Side-chain swaps in a nanobody against a bacterial DNA ligase

The target, a bacterial DNA ligase or possibly just one domain of it, has this sequence: MFTGLPPIVINAEEIDSPFAGKTVVLTGSLSQMSRDDAKARLVELGAKVAGSVSKKTDLVIAGEAAGSKLAKAQELGIEVIDEAEMLRLLGS

The starting nanobody (VHH) has this sequence: QVQLQESGGGLVQPGGSLRLSCAASGDISRIYIMGWYRQSPGKQRELVATISRLGSTLHVYSVKGRFTISRENAKNAWYLQMNSLKPEDTGVYYCHAFLGIRRHSWGQGTQVTVSS

Structure prediction before any mutation:
Amino acid sequence: MFTGLPPIVINAEEIDSPFAGKTVVLTGSLSQMSRDDAKARLVELGAKVAGSVSKKTDLVIAGEAAGSKLAKAQELGIEVIDEAEMLRLLGS
Amino acid sequence: QVQLQESGGGLVQPGGSLRLSCAASGDISRIYIMGWYRQSPGKQRELVATISRLGSTLHVYSVKGRFTISRENAKNAWYLQMNSLKPEDTGVYYCHAFLGIRRHSWGQGTQVTVSS
């Protein structure tokens, strides 16, 4: 039927985005959208979204009931933001 | 520079529908994300829905299933189809373009009033 949108080549180093080139981990439950929706948007803005926290992680986005990934981020001194701040960055 | 102009707001009864339009001009090829925001009296402006250059849509939970963001590339236009409107949807609706860090364009807003 209808095909998808035209392909866009995204170079993370060329995207002028607060998430460009960052390795980001999502944890916990988001109140405004699913984690899958947030992940897709972050990837489109140049982020690499990882499933686990490591020393390579640049940013953790923590929703409600965040568990061991949040604790790991705090142990490693990784920047943590909440959903409200993520939404502000997506809209600003 | 990107300039945005909203239209399609108005007064509607609960359960009704409206379609908002956002016409864009200028260097629209540089837009990464288009979005709709709303501001209710006494509240901060809040996200409603976005659509990316790839066509991926995101709707916040409070409107998911009732509102649909879309675009028409041939007209350089974006839309917000609003169905099953509730009084809580009352507010000024703004079209927003994200072009990069600290590079944003906003329309002037269009009033949506849902009242019996």

The site combines helical and loop surfaces of the target. Helices present Asp37, Arg41, Glu44 and Leu45, while loops supply Ile15 to Pro18 and Ser31 to Ser34, with the C-terminal tail alongside. The nanobody meets this surface with all three CDRs and part of its framework. Residues are numbered sequentially along each chain, without an antibody numbering scheme.

Every structure and binding outcome described here is computed, and none is measured. Each candidate carries one swap and is compared with the incumbent, the best design up to that point.

1. L58V, in CDR2, is predicted to weaken binding. The nanobody's Leu58 rests against target Met33 and Arg41, whose long side chains both offer nonpolar surface. With valine, the complex cannot be modelled reliably. Valine is a carbon shorter and may not reach far enough to fill this space. The starting design remains the incumbent.

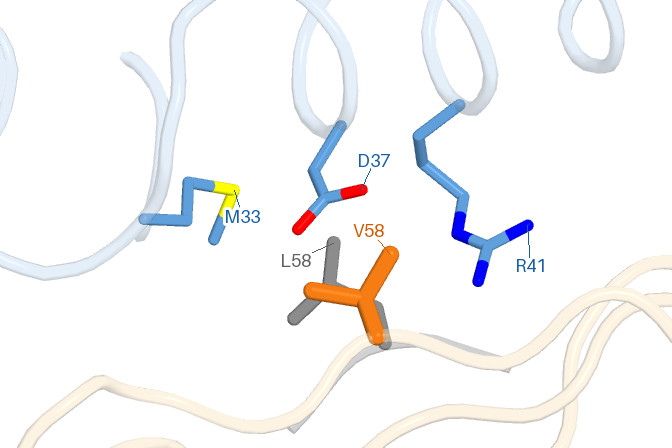
The L58V swap beside target Met33, Asp37 and Arg41, with the old side chain in gray, the new one in orange and the target's residues in blue. Throughout, dashed lines are the polar contacts of just the one model drawn; the discussion ignores those that don't recur across predictions.

2. With R103F, in CDR3, predicted affinity is lower. The nanobody's Arg103 only grazes target Asp16, and the variant has no dependable binding geometry to inspect. A positive charge near an aspartate can help even without close contact, so an uncharged ring may give up a mild attraction. Arginine stays.

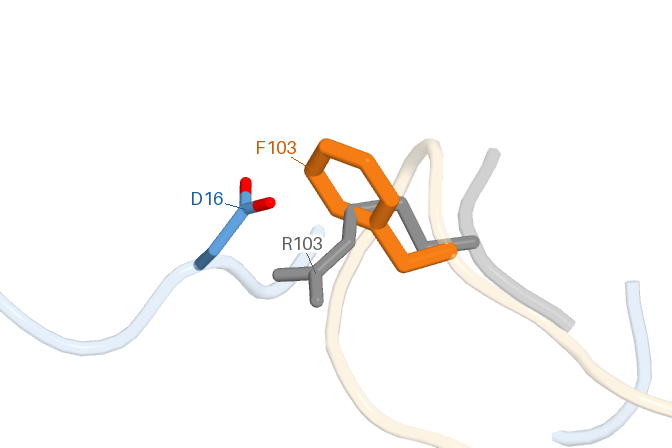
The R103F swap with target Asp16.

3. F98H, also in CDR3, comes out far behind in the prediction. The incumbent's Phe98 lies against target Ser17 and Leu45, while the histidine variant's placement is uncertain. Histidine keeps a flat ring, but a smaller and more polar one, which is probably a poor partner for a leucine. The swap is dropped.

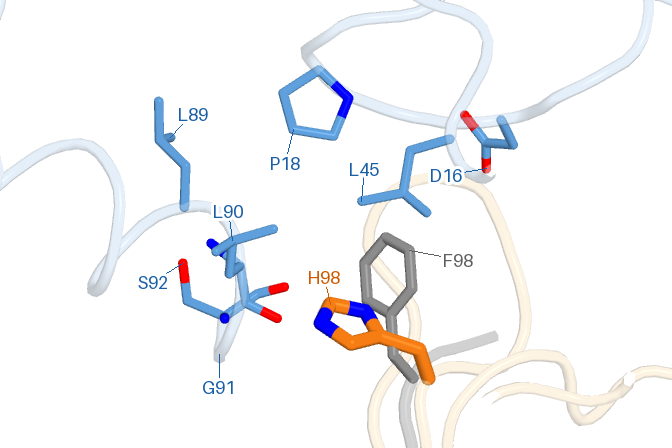
The F98H variant laid onto the earlier design's pose, with target residues including Asp16, Pro18, Leu45 and Leu90.

4. Predicted affinity is lower for S56A, in CDR2. The nanobody's Ser56 hydrogen-bonds to target Arg41 through its backbone, which alanine could also do in principle, so that contact does not explain the result. No reliable complex emerges for the variant. The lost hydroxyl may matter near the charged Arg41 and Glu44 of the target, and serine is retained.

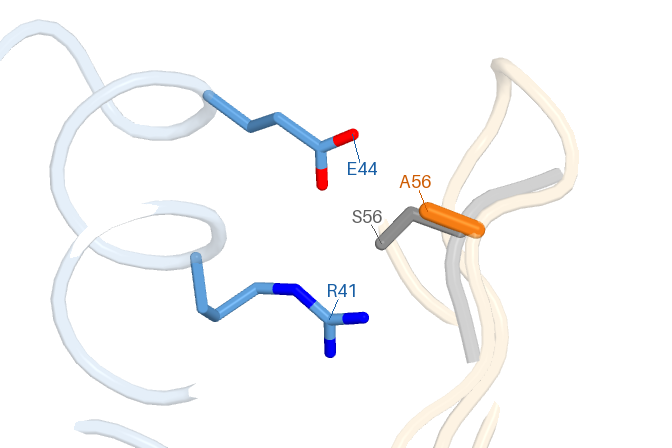
The S56A swap beside target Arg41 and Glu44.

5. The CDR1 swap I33Y is predicted to weaken binding greatly. Ile33 of the nanobody nestles against target Arg41 and Leu45, and with tyrosine the prediction settles on no clear arrangement. A long, rigid ring with a polar tip plausibly crowds a space that suits a compact aliphatic group. The incumbent is unchanged.

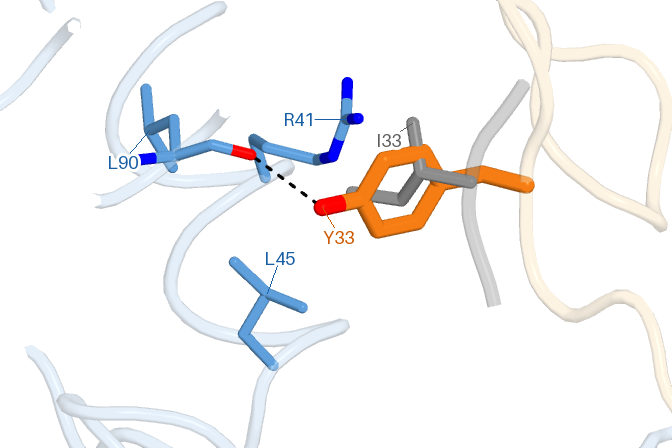
The I33Y swap with target Arg41, Leu45 and Leu90.

6. L58I, in CDR2, comes out far ahead in the prediction. Isoleucine keeps leucine's contacts with target Met33 and Arg41 and also touches Asp37. Elsewhere, the nanobody's His104 gains contact with target Gly91, while its His96 loses a hydrogen bond to that residue's backbone. Isoleucine is the same size as leucine but branches at the beta carbon, next to the backbone. Valine shares that branching and fares worse than leucine, so the position seems to reward branching and reach together. This candidate becomes the incumbent.

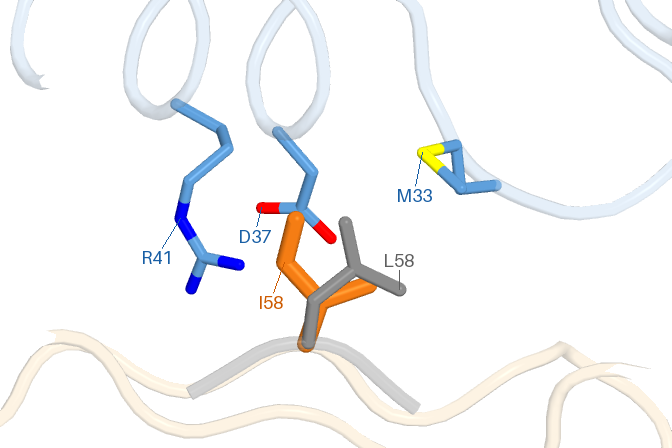
The L58I swap among target Met33, Asp37 and Arg41.

7. For R53F, in CDR2, predicted affinity is higher. The nanobody's Arg53 makes only glancing contact with target Ile8, whereas phenylalanine settles against Pro6. The neighboring nanobody residue Ser52 also gains contact with target Arg41. This N-terminal stretch of the target is rich in proline and aliphatic residues, so an aromatic ring likely suits it better than a charge does. The new incumbent carries both L58I and R53F.

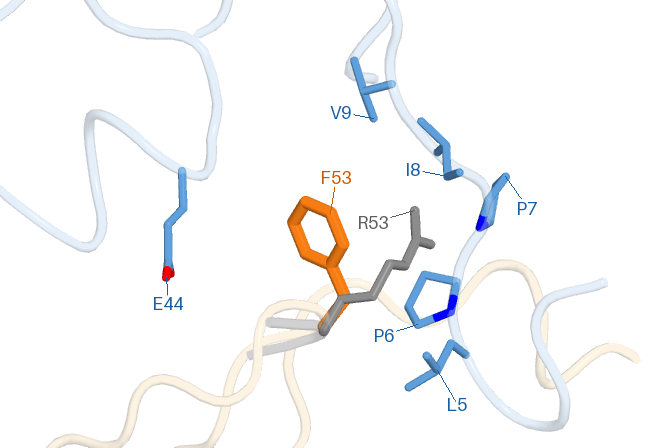
The R53F swap beside target Leu5 to Val9 and Glu44.

8. I101K, in CDR3, is predicted to weaken binding by a wide margin. The incumbent's Ile101 makes a backbone-to-backbone hydrogen bond with target Asp16 and leans on Ser17 and Pro18. Lysine keeps the hydrogen bond but loses that packing, and it forms no salt bridge with the aspartate. The nanobody's Arg102 gains a backbone bond to target Asp16 and its Phe98 touches Leu45, while its Ser52 loses contact with Arg41. A long, flexible side chain seems to fit this loop poorly, and the swap is not kept.

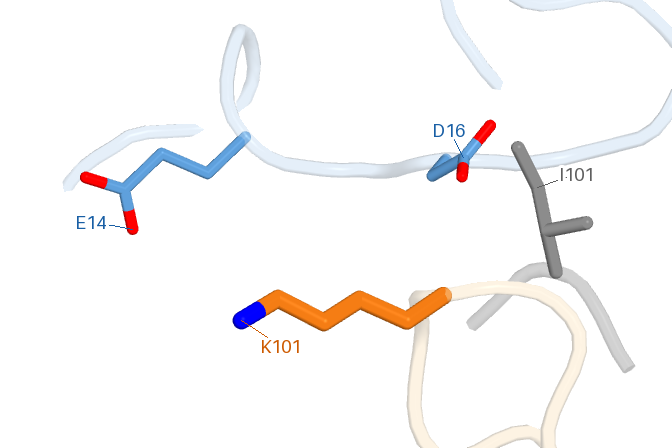
The I101K swap near target Glu14 and Asp16, with the old binder laid onto the new pose.

9. I58L, which restores the original CDR2 residue, comes out far behind in the prediction. Leucine here touches the same target residues as isoleucine: Met33, Asp37 and Arg41. The nanobody's Lys64 gains a salt bridge with target Asp37, but its Ser52 and Val60 lose contact with target Arg41 and Gln32, respectively. Merely touching Asp37 therefore cannot account for isoleucine's advantage, which more likely lies in how its shape seats the surrounding residues. Ile58 stays.

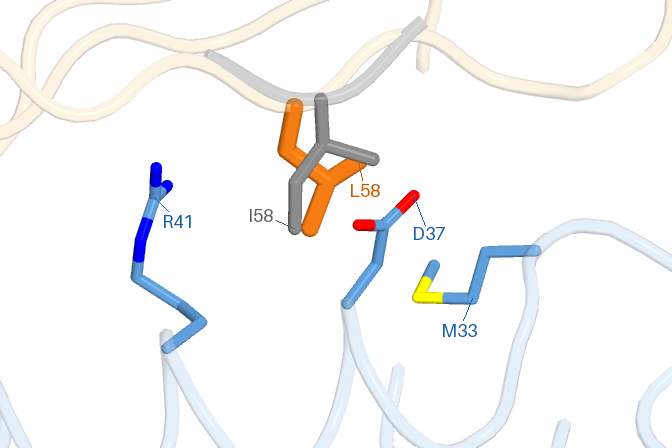
The I58L swap among target Met33, Asp37 and Arg41.

10. With I101L, in CDR3, predicted affinity is much lower. Leucine preserves the backbone pairing with target Asp16 and adds further hydrogen bonding to it from the nanobody's main chain, yet the packing on Ser17 and Pro18 disappears. Lysine loses the same packing, so hydrophobicity alone does not seem to be enough. Both lack isoleucine's beta branch, which may be what puts bulk against the target loop. The incumbent holds.

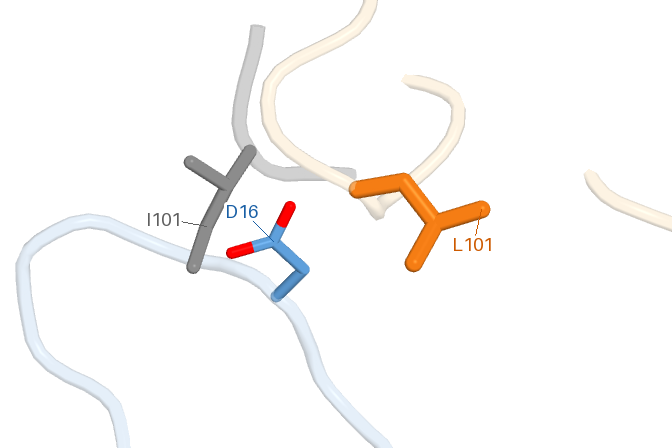
The I101L swap near target Asp16, with the old binder laid onto the new pose.

11. L54V, in CDR2, leaves predicted affinity about the same. Leucine and valine both rest on target Glu44, so the extra length appears unnecessary. The nanobody's Phe53 loses its contact with target Pro6 at no evident cost, which suggests that this particular pairing is dispensable. With no clear gain, Leu54 is retained.

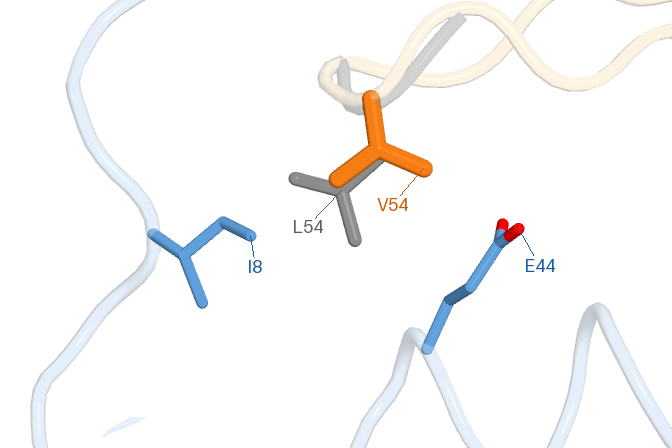
The L54V swap with target Ile8 and Glu44.

12. A much weaker interaction is predicted for G100H, in CDR3. The nanobody's Gly100 just brushes target Asp16, and the histidine variant cannot be placed with confidence. Glycine takes little room and permits backbone angles that other residues resist. A ring here may crowd the target or distort the loop just before nanobody residue 101 pairs with it. Glycine stays.

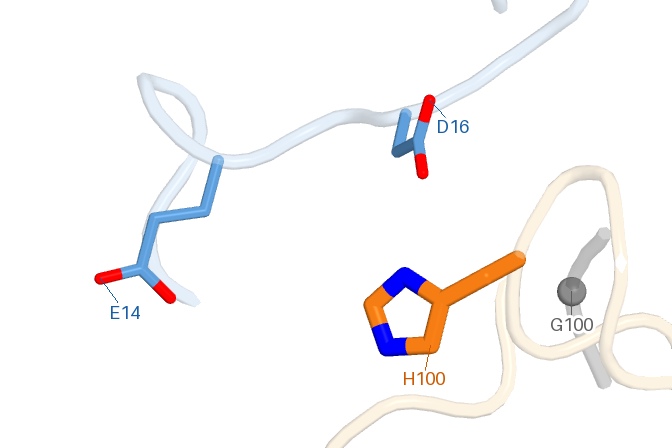
The G100H swap near target Glu14 and Asp16.

13. L99F, in CDR3, comes out behind in the prediction. Both residues hardly reach target Asp16, so the larger ring finds no new surface to cover. Farther along the loop, the nanobody's His104 loses contact with target Ser92. The local contacts leave the result unexplained, though a shift in CDR3 is possible. The swap is discarded.

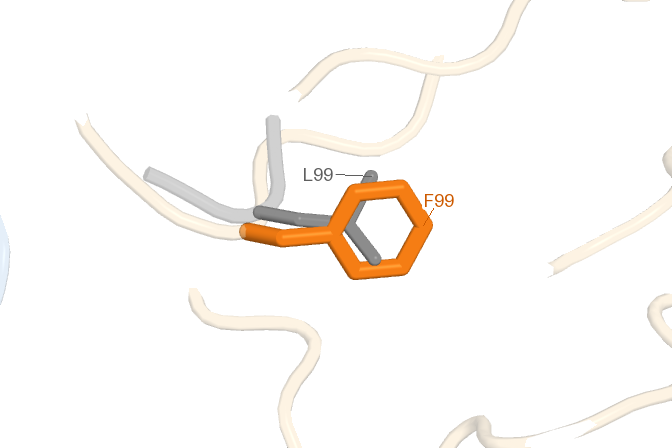
The L99F swap, with no target residue close enough to be drawn.

14. I101T, in CDR3, is predicted to strengthen binding. Threonine keeps the backbone pairing with target Asp16 and the packing on Pro18. Its hydroxyl adds hydrogen bonds to the Asp16 side chain and the Ser17 backbone, and its main chain also bonds further with Asp16. The nanobody's Phe98 gains contact with target Pro18 as well. Threonine is beta-branched like isoleucine, unlike lysine and leucine, so it probably preserves the useful shape while adding a polar group where partners are available. It joins L58I and R53F in the incumbent.

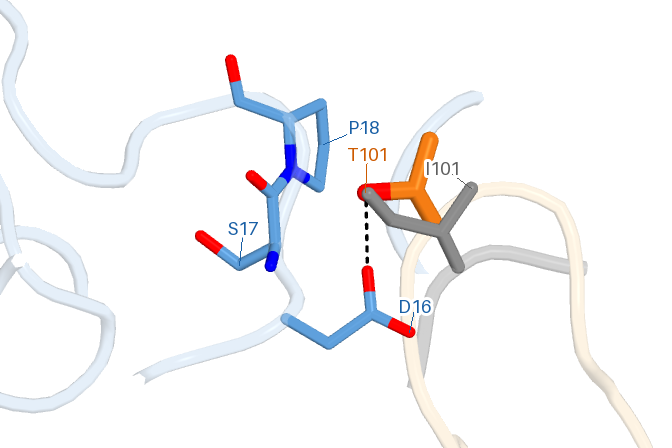
The I101T swap against target Asp16, Ser17 and Pro18.

15. Predicted affinity is essentially unchanged by R103K, in CDR3. Lysine forms a salt bridge with target Asp16, which arginine only skims, and the nanobody's Phe53 gains contact with target Pro7. A salt bridge can yield little when both charges must give up water to form it. Together with the phenylalanine result, this suggests that positive charge matters more here than exact pairing. Arg103 is kept.

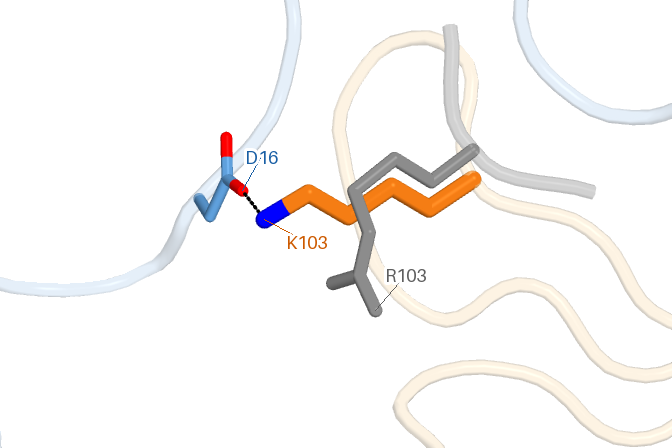
The R103K swap with target Asp16.

16. Y32R, in CDR1, is predicted to weaken binding sharply. In the incumbent, Tyr32 lies against target Ile15 and Asp16 and hydrogen-bonds to the Asp16 backbone. The arginine variant yields no trustworthy model of the complex. Although acidic target residues are nearby, a flexible charged chain probably cannot replace a ring that both covers nonpolar surface and holds a hydroxyl in position. The incumbent stands.

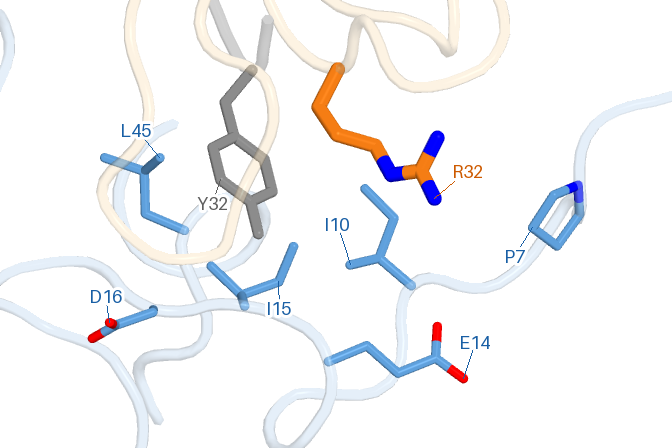
The Y32R swap with target residues including Ile10, Glu14, Ile15 and Asp16.

The best design overall is candidate 14, carrying R53F, L58I and I101T. Its interface is modelled with confidence, and its predicted affinity is much higher than that of the starting nanobody.

Its sequence is: QVQLQESGGGLVQPGGSLRLSCAASGDISRIYIMGWYRQSPGKQRELVATISFLGSTIHVYSVKGRFTISRENAKNAWYLQMNSLKPEDTGVYYCHAFLGTRRHSWGQGTQVTVSS

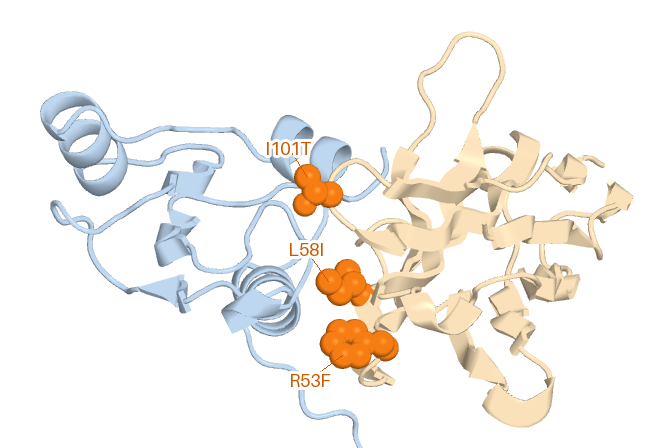
The whole final complex, with the target in pale blue, the nanobody in pale orange and the side chains that differ from the start as orange spheres.

Around the target's Met33, Asp37, Arg41 and Leu45, the predictions favor closely fitted aliphatic side chains, with isoleucine at nanobody positions 33 and 58. Small polar residues complement them: in the final model, the nanobody's Thr50, Ser52 and Ser56 hydrogen-bond to target Arg41, Glu44 or both. Framework Tyr61 packs and hydrogen-bonds along the target's Ser31 to Ser34 loop, although no swap tests it.

Along the target's Ile15 to Pro18 loop, the predictions favor tyrosine at nanobody position 32, phenylalanine at 98, glycine at 100 and a beta-branched residue at 101, where threonine does best of those tried. Phenylalanine at 53 suits the nonpolar N-terminal stretch, though its modelled partner shifts and is target Ile10 in the final complex. Nanobody position 54 accepts leucine or valine, and 103 accepts arginine or lysine.

The predictions disfavor added bulk at nanobody positions 33, 99 and 100, leucine or valine at 58, and long side chains without a beta branch at 101. They also count against removing the hydroxyl at 56 or the charge at 103, and against replacing the rings at 32 and 98 with charged or more polar groups. On this target, a well-fitted shape appears to count for more than an extra charged contact.